# Designing a nanobody against ribosomal protein bS6

The target is small ribosomal subunit protein bS6 from an Acidimicrobiaceae bacterium.

Target sequence: MRLYEIVTIIDSALEDDQIKAIVDKIVDITKTGGGSLRHVDRWGRRRFAYEMADRWEGYYVIVEIEATPEIVAEINRTLSISDGVLRHKSVRITDKAIAARIPRPPRAPQSVAN

Starting nanobody, numbered sequentially along the chain: QVQLQESGGGLVQAGGSLRLSCAASGSLSSFLLSGWYRQAPGKEREFVAAIRRSGSTVYADSVKGRFTISRDNAKNTVYLQMNSLKPEDTAVYYCAVILSIALGLDYWGQGTQVTVSS

Predicted starting complex, target first:
């Protein structure tokens, strides 16, 4: 089992029960495959602006799981065909990934969208 | 918004110890991880140590066995115990929290100076 972060950006026009159903798919696939749910963080309706990356408005859900690569592949496949999922991204959380974070200088608080 | 305030820096002789603290305005248990980075004069900022949401820890090779990261969730504070300090550890130490690796989202403190004299 390995640690993964799954980011899912959901159409903010969906009802809360539709959003919950999408999150439940992630949880159900994880548990059925023998993985475990570490954390679910529902940031809610957000708009982020990136200096060098995509700008995405939507309902943000961040899930941390312990899983196999096969579990993550099934989650990715399921999210790719789920109505209302605008974007999703999975990354493996490793010591190397943590160490490779490029530090940024401290700065003023981000825009109102953050 | 998360605000982070470092404290505990200062001047210490080689071989000595310091304990850094980082108080957060949000719940530390809700972040993916919390940790410390440092930047010495004329060098790039480098990773020192992190503590995951689960409580498991990650250390840079240069500090393993000398530094210990810990967290007090009730006080929303992350600590870095630095033992057997060397002049090479001289740097500004920054507290950071990471909300998402996939999105590249994090918050940083203003830093606290640590100076290790030979």
């Amino acid at each position: 089992m390995r640690l993964y972060e799954i980011v899912t950006i959901i159409d903010s026009a969906l009802e809360d029960d539709q959003i919950k159903a999408i999150v439940d798919k992630i949880v159900d696939i994880t548990k059925t495959g023998g993985g475990s749910l570490r954390h679910v963080d529902r940031w809610g309706r957000r708009r982020f602006a990136y200096e060098m990356a995509d700008r995405w408005e939507g309902y943000y859900v961040i899930v941390e799981i312990e899983a196999t690569p096969e579990i993550v592949a099934e989650i990715n496949r399921t999210l790719s065909i789920s109505d209302g999922v605008l974007r999703h991204k999975s990354v493996r959380i490793t010591d190397k990934a943590i160490a490779a974070r490029i530090p940024r200088p401290p700065r003023a608080p981000q825009s109102v969208a953050n | 918004q998360v605000q982070l305030q470092e404290s505990g820096g200062g001047l210490v002789q080689a071989g000595g110890s310091l304990r850094l603290s980082c108080a957060a305005s949000g719940s530390l248990s809700s972040f993916l991880l919390s940790g410390w980075y440092r930047q010495a004069p004329g060098k790039e900022r480098e990773f020192v140590a992190a503590i995951r949401r689960s409580g498991s820890t990650v250390y840079a090779d240069s500090v393993k066995g000398r530094f210990t990261i810990s967290r007090d969730n009730a006080k929303n504070t992350v600590y870095l115990q630095m033992n057997s300090l060397k002049p090479e550890d001289t740097a500004v130490y920054y507290c950071a929290v990471i909300l998402s690796i996939a999105l590249g989202l994090d918050y940083w403190g203003q830093g606290t100076q640590v100076t290790v004299s030979s």

All structures and binding outcomes here are computed predictions, not measurements.

## The binder's contacts with target Ile98 and Arg101

What happens when the binder takes isoleucine in place of Leu33, in CDR1, and serine in place of Asp106, in CDR3? The design ranks better than the start, and both changes are kept. Isoleucine rests against target Ile98 as leucine did, while serine gives up the aspartate's salt bridge to target Arg101 and finds no steady partner. The bridge appears dispensable, though neither change can be credited alone.

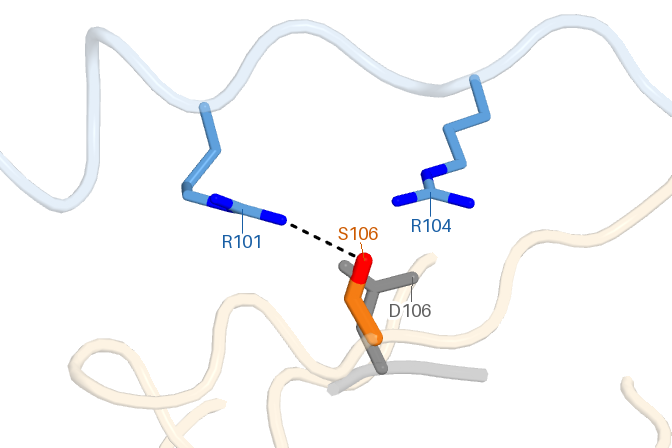
Serine in place of Asp106 near target Arg101 and Arg104, with the old side chain gray, the new one orange and target residues blue. Dashes in these pictures mark polar contacts in a single prediction; only those that persist from model to model count as bonds in the text.

Does it help to restore the negative charge, with glutamate in place of Ser106? The predicted effect is neutral, so serine stays. Glutamate forms a salt bridge with target Arg101 and binder Tyr37 gains a contact with target Pro103, but binder Phe47 loses touch with target Ile98. Salt bridges open to water often return little more than it costs to dehydrate the two charges, which may apply here.

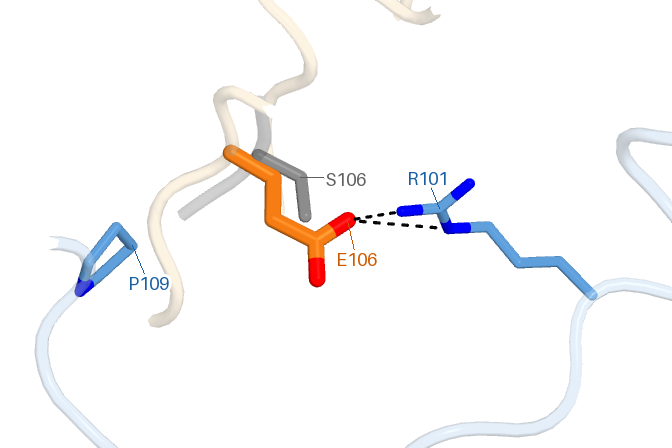
Glutamate in place of Ser106, with target Arg101 and Pro109.

## CDR3 along the target's strands

How does the binder fare with asparagine in place of Val58, in CDR2, and leucine in place of Ile101, in CDR3? It ranks about level with the best design so far, and the pair is dropped. Asparagine loses valine's contact with target Asp95. Leucine keeps the backbone hydrogen bond to target Glu5 and the contact with Ile93, trading Val91 for Ala97, Ile98 and Arg101. The pose shifts too: binder Leu28 and Ser30 reach the target while framework residues Tyr37 and Phe47 lose contacts, so gains and losses may cancel.

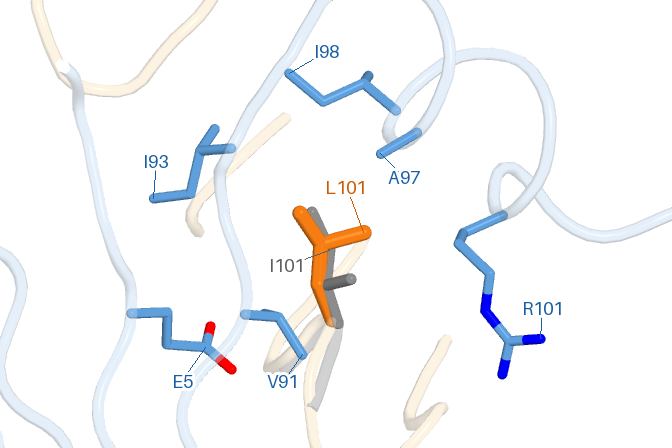
Leucine in place of Ile101, with target Glu5, Val91, Ile93, Ala97, Ile98 and Arg101.

What if leucine in place of Ile101 comes instead with isoleucine in place of Tyr107, also in CDR3? This design ranks better and becomes the best so far. Leucine again holds target Glu5 through its backbone and lies against Ile93, letting go of Val91. Position 107 has no steady contact before or after. The contacts do not explain the gain, which could come from either change.

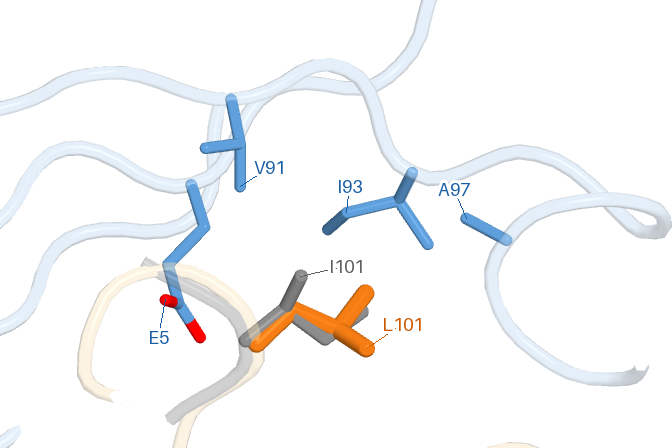
Leucine in place of Ile101, with target Glu5, Val91, Ile93 and Ala97.

Is there room in CDR3 for histidine in place of Ser100? The predicted effect is strongly negative, and serine stays. Serine hydrogen-bonds to target Glu5 and sits against Trp43. With histidine, the binder cannot be placed with confidence, so its new contacts are unknown. A plausible inference is that the ring is too large for a spot that suits a small hydroxyl group.

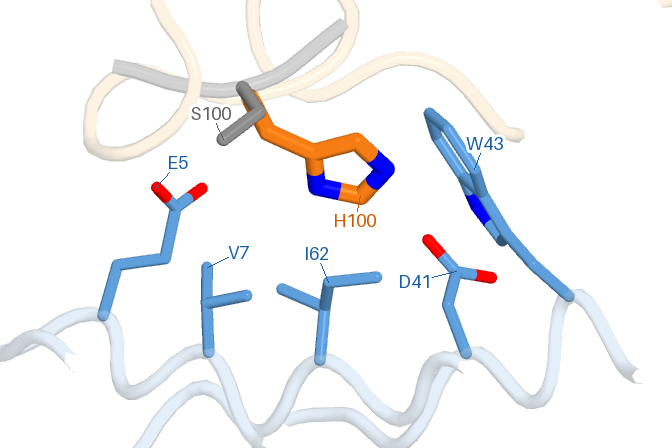
Histidine in place of Ser100, with target Glu5, Val7, Asp41, Trp43 and Ile62.

Further along the loop, what does lysine in place of Leu103 do? The design ranks far worse and is set aside. Leucine nestles among target Val7, Trp43, Tyr50 and Tyr60, whereas lysine keeps only Val7. This largely aromatic patch probably favors a compact hydrocarbon over a flexible chain whose charged tip needs water.

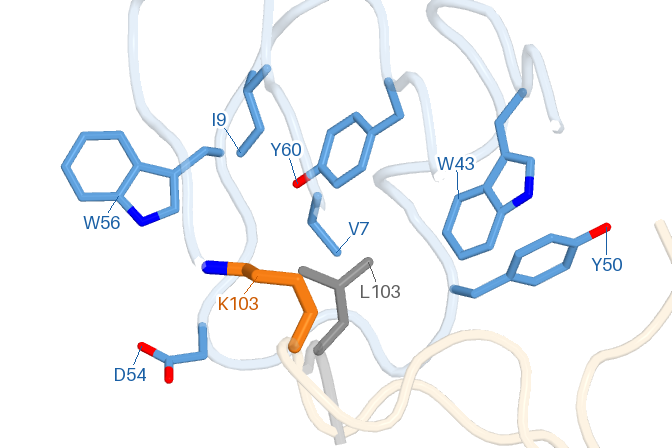
Lysine in place of Leu103, with target residues including Val7, Trp43, Tyr50 and Tyr60.

## CDR1 and CDR2 around the target's helix and sheet

How much can threonine in place of Ala50, in CDR2, matter? The predicted effect is large and negative, so alanine remains. Alanine only grazes target Ile98, and threonine has no steady contact. Elsewhere, binder Tyr37 loses its hydrogen bond to the backbone of target Ile98, and binder Phe47 loses its contact with the same residue. The larger, branched side chain may disturb how these framework residues meet the helix.

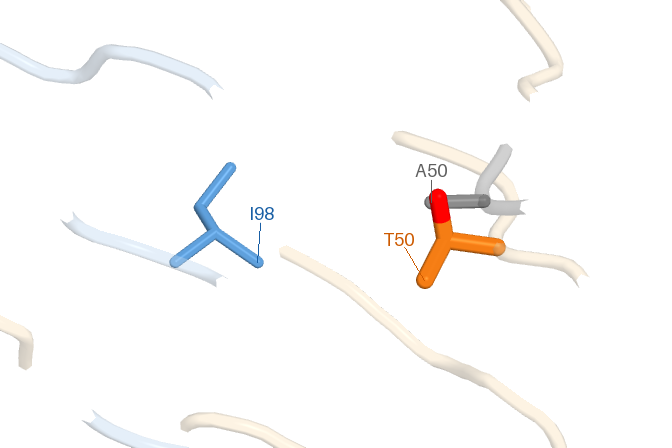
Threonine in place of Ala50, with target Ile98.

What comes of threonine in place of Ile33 together with leucine in place of Arg53, in CDR2? The pair ranks far worse than the best design so far and is discarded. Threonine still touches target Ile98, though binder Phe47 no longer does. Leucine keeps arginine's contact with target His39 but cannot form its salt bridge to Glu64, an acid that now lies against binder Leu32. The lost charge pairing is a likely cause, although the trial does not separate the two changes.

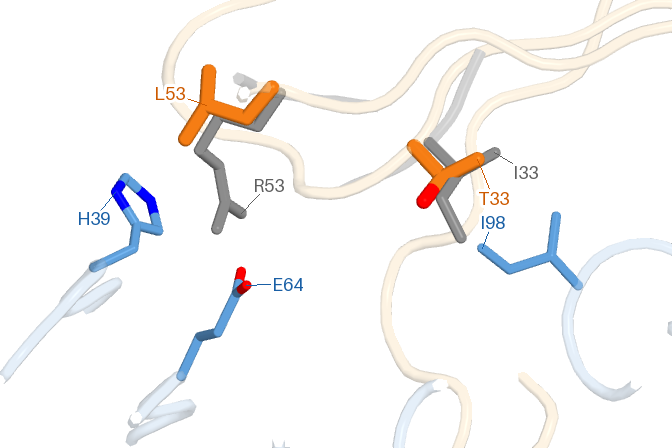
Leucine in place of Arg53 and threonine in place of Ile33, with target His39, Glu64 and Ile98.

And how about arginine in place of Leu32, in CDR1, with valine in place of the binder's Ile98, in CDR3? The predicted effect is negative, and neither is kept. Arginine leaves leucine's contact with target Ile93 to form salt bridges with Glu5, Asp41 and Glu64. Valine rests against target Arg101, which isoleucine only brushed. The added contacts bring no net gain, perhaps because burying charge and losing nonpolar packing cost more, though valine may share the responsibility.

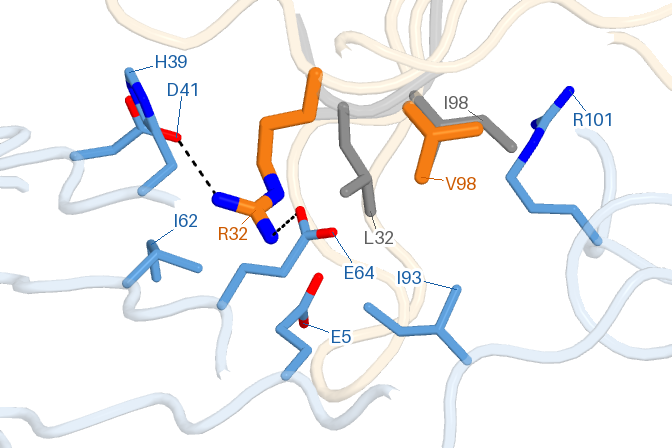
Arginine in place of Leu32 and valine in place of binder Ile98, with target residues including Glu5, Asp41, Glu64, Ile93 and Arg101.

What follows from serine in place of Ile33? The design ranks better and is now the best so far. Serine still touches target Ile98. Binder Phe47 loses its contact with that residue, but binder Leu32 and Ile98 both gain one, and binder Leu101 reaches target Ala97. The smaller side chain seems to let its hydrophobic neighbors close around the helix.

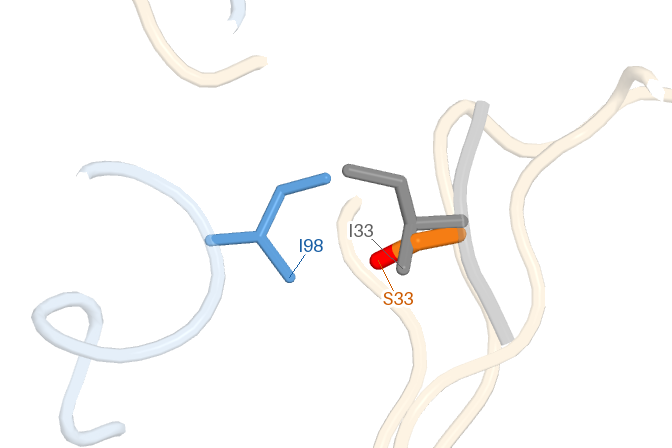
Serine in place of Ile33, with target Ile98.

Suppose the binder has phenylalanine in place of Ser33 and, in CDR3, glycine in place of Leu99: what then? It ranks worse, so both changes are dropped. Phenylalanine touches target Ile98, but binder Leu32, Tyr37 and Ile98 all lose their hold on that residue. Glycine swaps leucine's packing on target Trp43 for glancing contacts with Glu5, Trp43 and Ile62. Binder Arg53 does gain a salt bridge to target Asp41. Crowding at the helix, lost packing on the tryptophan, or both could explain the result.

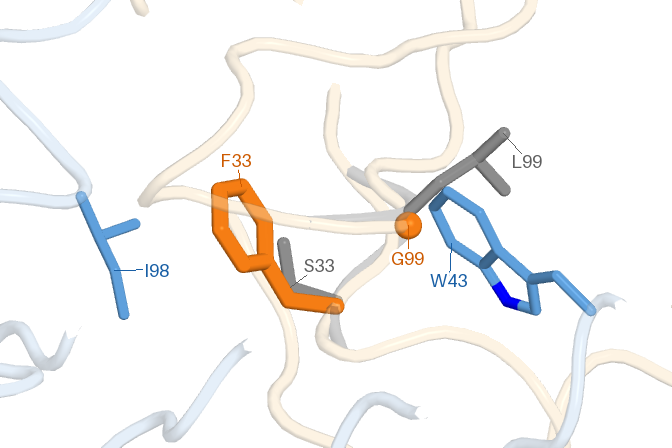
Glycine in place of Leu99 and phenylalanine in place of Ser33, with target Trp43 and Ile98.

## CDR3 around target Glu5 and Val7

How does CDR3 respond to proline in place of Ala96 and aspartate in place of Ser100? The predicted effect is strongly negative, and the best design so far stands. Position 96 has no steady contact either way. Aspartate touches target Val7 and puts a negative charge beside Glu5, where serine made a hydrogen bond. The pose shifts, and among the losses is binder Leu103's contact with target Trp43. Repulsion is a likely cause, but proline could also distort the base of the loop.

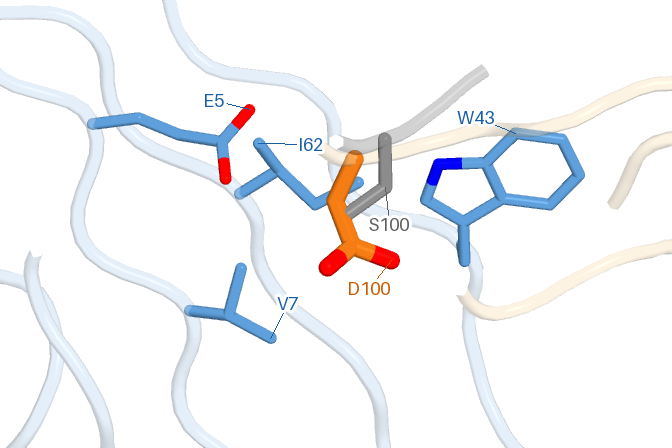
Aspartate in place of Ser100, with target Glu5, Val7, Trp43 and Ile62.

Would glutamine in place of Leu101 suit the next position? The design ranks much worse, and leucine stays. The backbone hydrogen bond to target Glu5 survives, but glutamine touches Val91 instead of Ile93 and Ala97. Since both isoleucine and leucine pack against target Ile93, this site probably calls for a hydrocarbon, and a polar amide is a poor match.

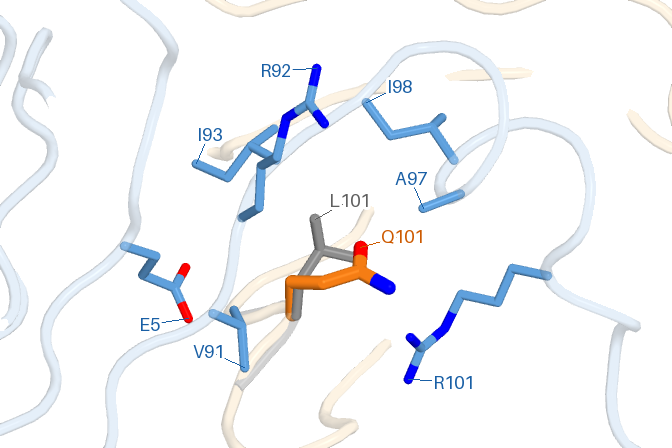
Glutamine in place of Leu101, with target residues including Glu5, Val91, Ile93 and Ala97.

What about larger hydrophobic residues, with valine in place of Ala102 and phenylalanine in place of Leu103? The pair ranks far worse and is not kept. Phenylalanine touches target Val7, Trp43 and Tyr60, just as leucine did. Valine keeps alanine's packing on target Val7, Lys89 and Val91 and adds Glu5, but of the backbone hydrogen bonds to Glu5 and Lys89, only the first remains. Extra bulk at either position may push the loop away from the sheet.

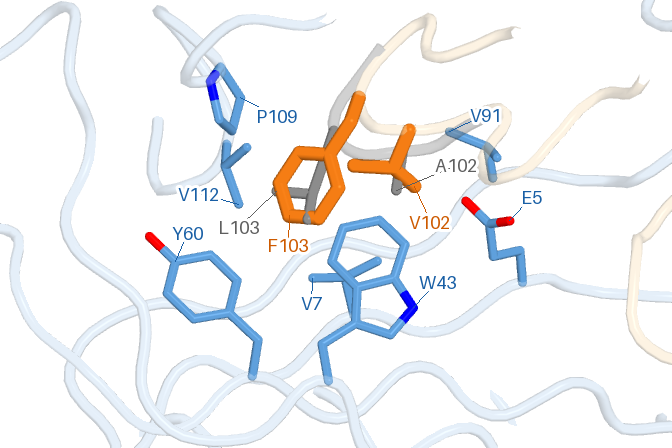
Valine in place of Ala102 and phenylalanine in place of Leu103, with target residues including Glu5, Val7, Trp43, Tyr60 and Val91.

How do histidine in place of Val58 and lysine in place of Ala102 compare with the best design so far? Their predicted effect is negative, so both are dropped. Histidine touches target Asp95 as valine did. Lysine preserves alanine's packing partners but, like valine at 102, loses the backbone hydrogen bond to target Lys89. That shared loss suggests the position needs a small residue, though neither substitution is tested alone.

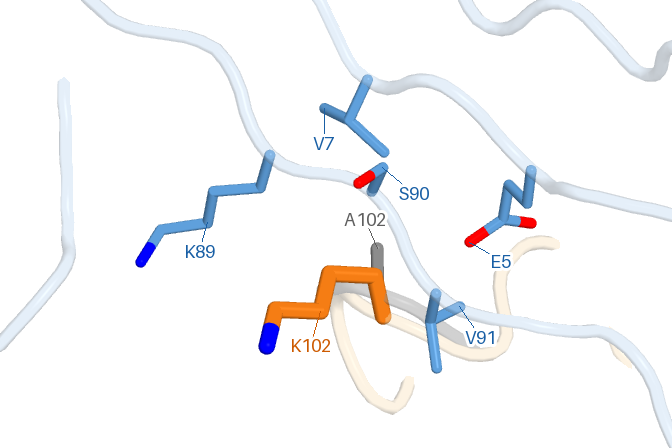
Lysine in place of Ala102, with target Glu5, Val7, Lys89, Ser90 and Val91.

## CDR2 beside target His39 and Glu64

Can the binder use histidine in place of Arg53? The design ranks worse, and arginine stays. Histidine keeps the contact with target His39, but the salt bridge to Glu64 becomes a hydrogen bond. Histidine is shorter and mostly uncharged, so together with the earlier leucine, this result points to a preference for a long, positive side chain.

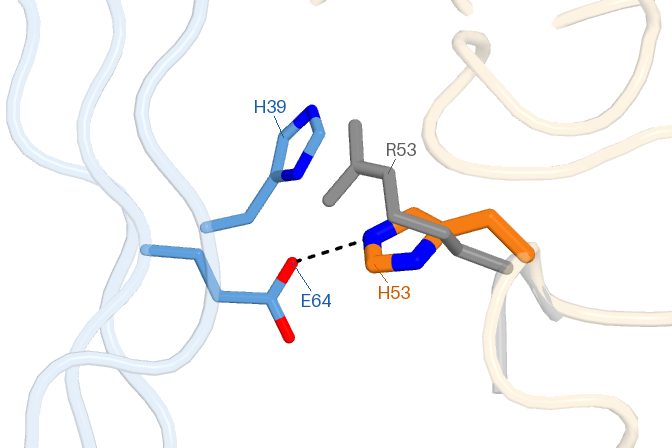
Histidine in place of Arg53, with target His39 and Glu64.

## The interface as a whole

The best design overall has serine in place of Leu33, leucine in place of Ile101, serine in place of Asp106 and isoleucine in place of Tyr107. It ranks far better than the start, and its interface is predicted with confidence.

Final sequence: QVQLQESGGGLVQAGGSLRLSCAASGSLSSFLSSGWYRQAPGKEREFVAAIRRSGSTVYADSVKGRFTISRDNAKNTVYLQMNSLKPEDTAVYYCAVILSLALGLSIWGQGTQVTVSS

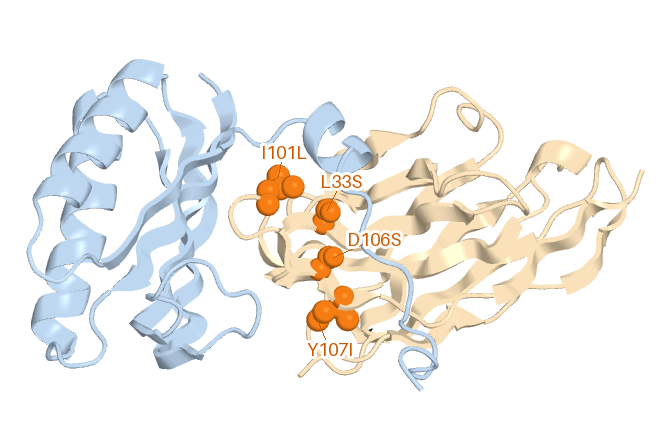
The final complex, with the target pale blue, the binder pale orange and the side chains that differ from the start as orange spheres.

On the target's sheet, the predictions favor a closely fitted CDR3. Small, neutral Ser100 hydrogen-bonds to target Glu5, and Ala102 lets the backbone reach both Glu5 and Lys89. Around them, binder Leu99 and Leu105 cover target Trp43, Leu101 meets Ile93 and Ala97, and Leu103 fills the patch by Val7, Trp43 and Tyr60.

At the helix, they favor small residues at binder positions 33 and 50, apparently leaving room for Leu32, Tyr37 and the binder's Ile98 to engage target Ile98. Binder Arg53 suits target Glu64, and the untested Arg52 pairs with target Asp95. Position 106 needs no charge: in the final model, its serine hydrogen-bonds to target Arg101.

The predictions disfavor bulk or negative charge at binder position 100, polar or charged replacements for Leu101 and Leu103, loss of the charge at 53, and probably anything larger than alanine at 50 or 102. Extra salt bridges do not reliably help and appear to be a poor trade for close nonpolar packing.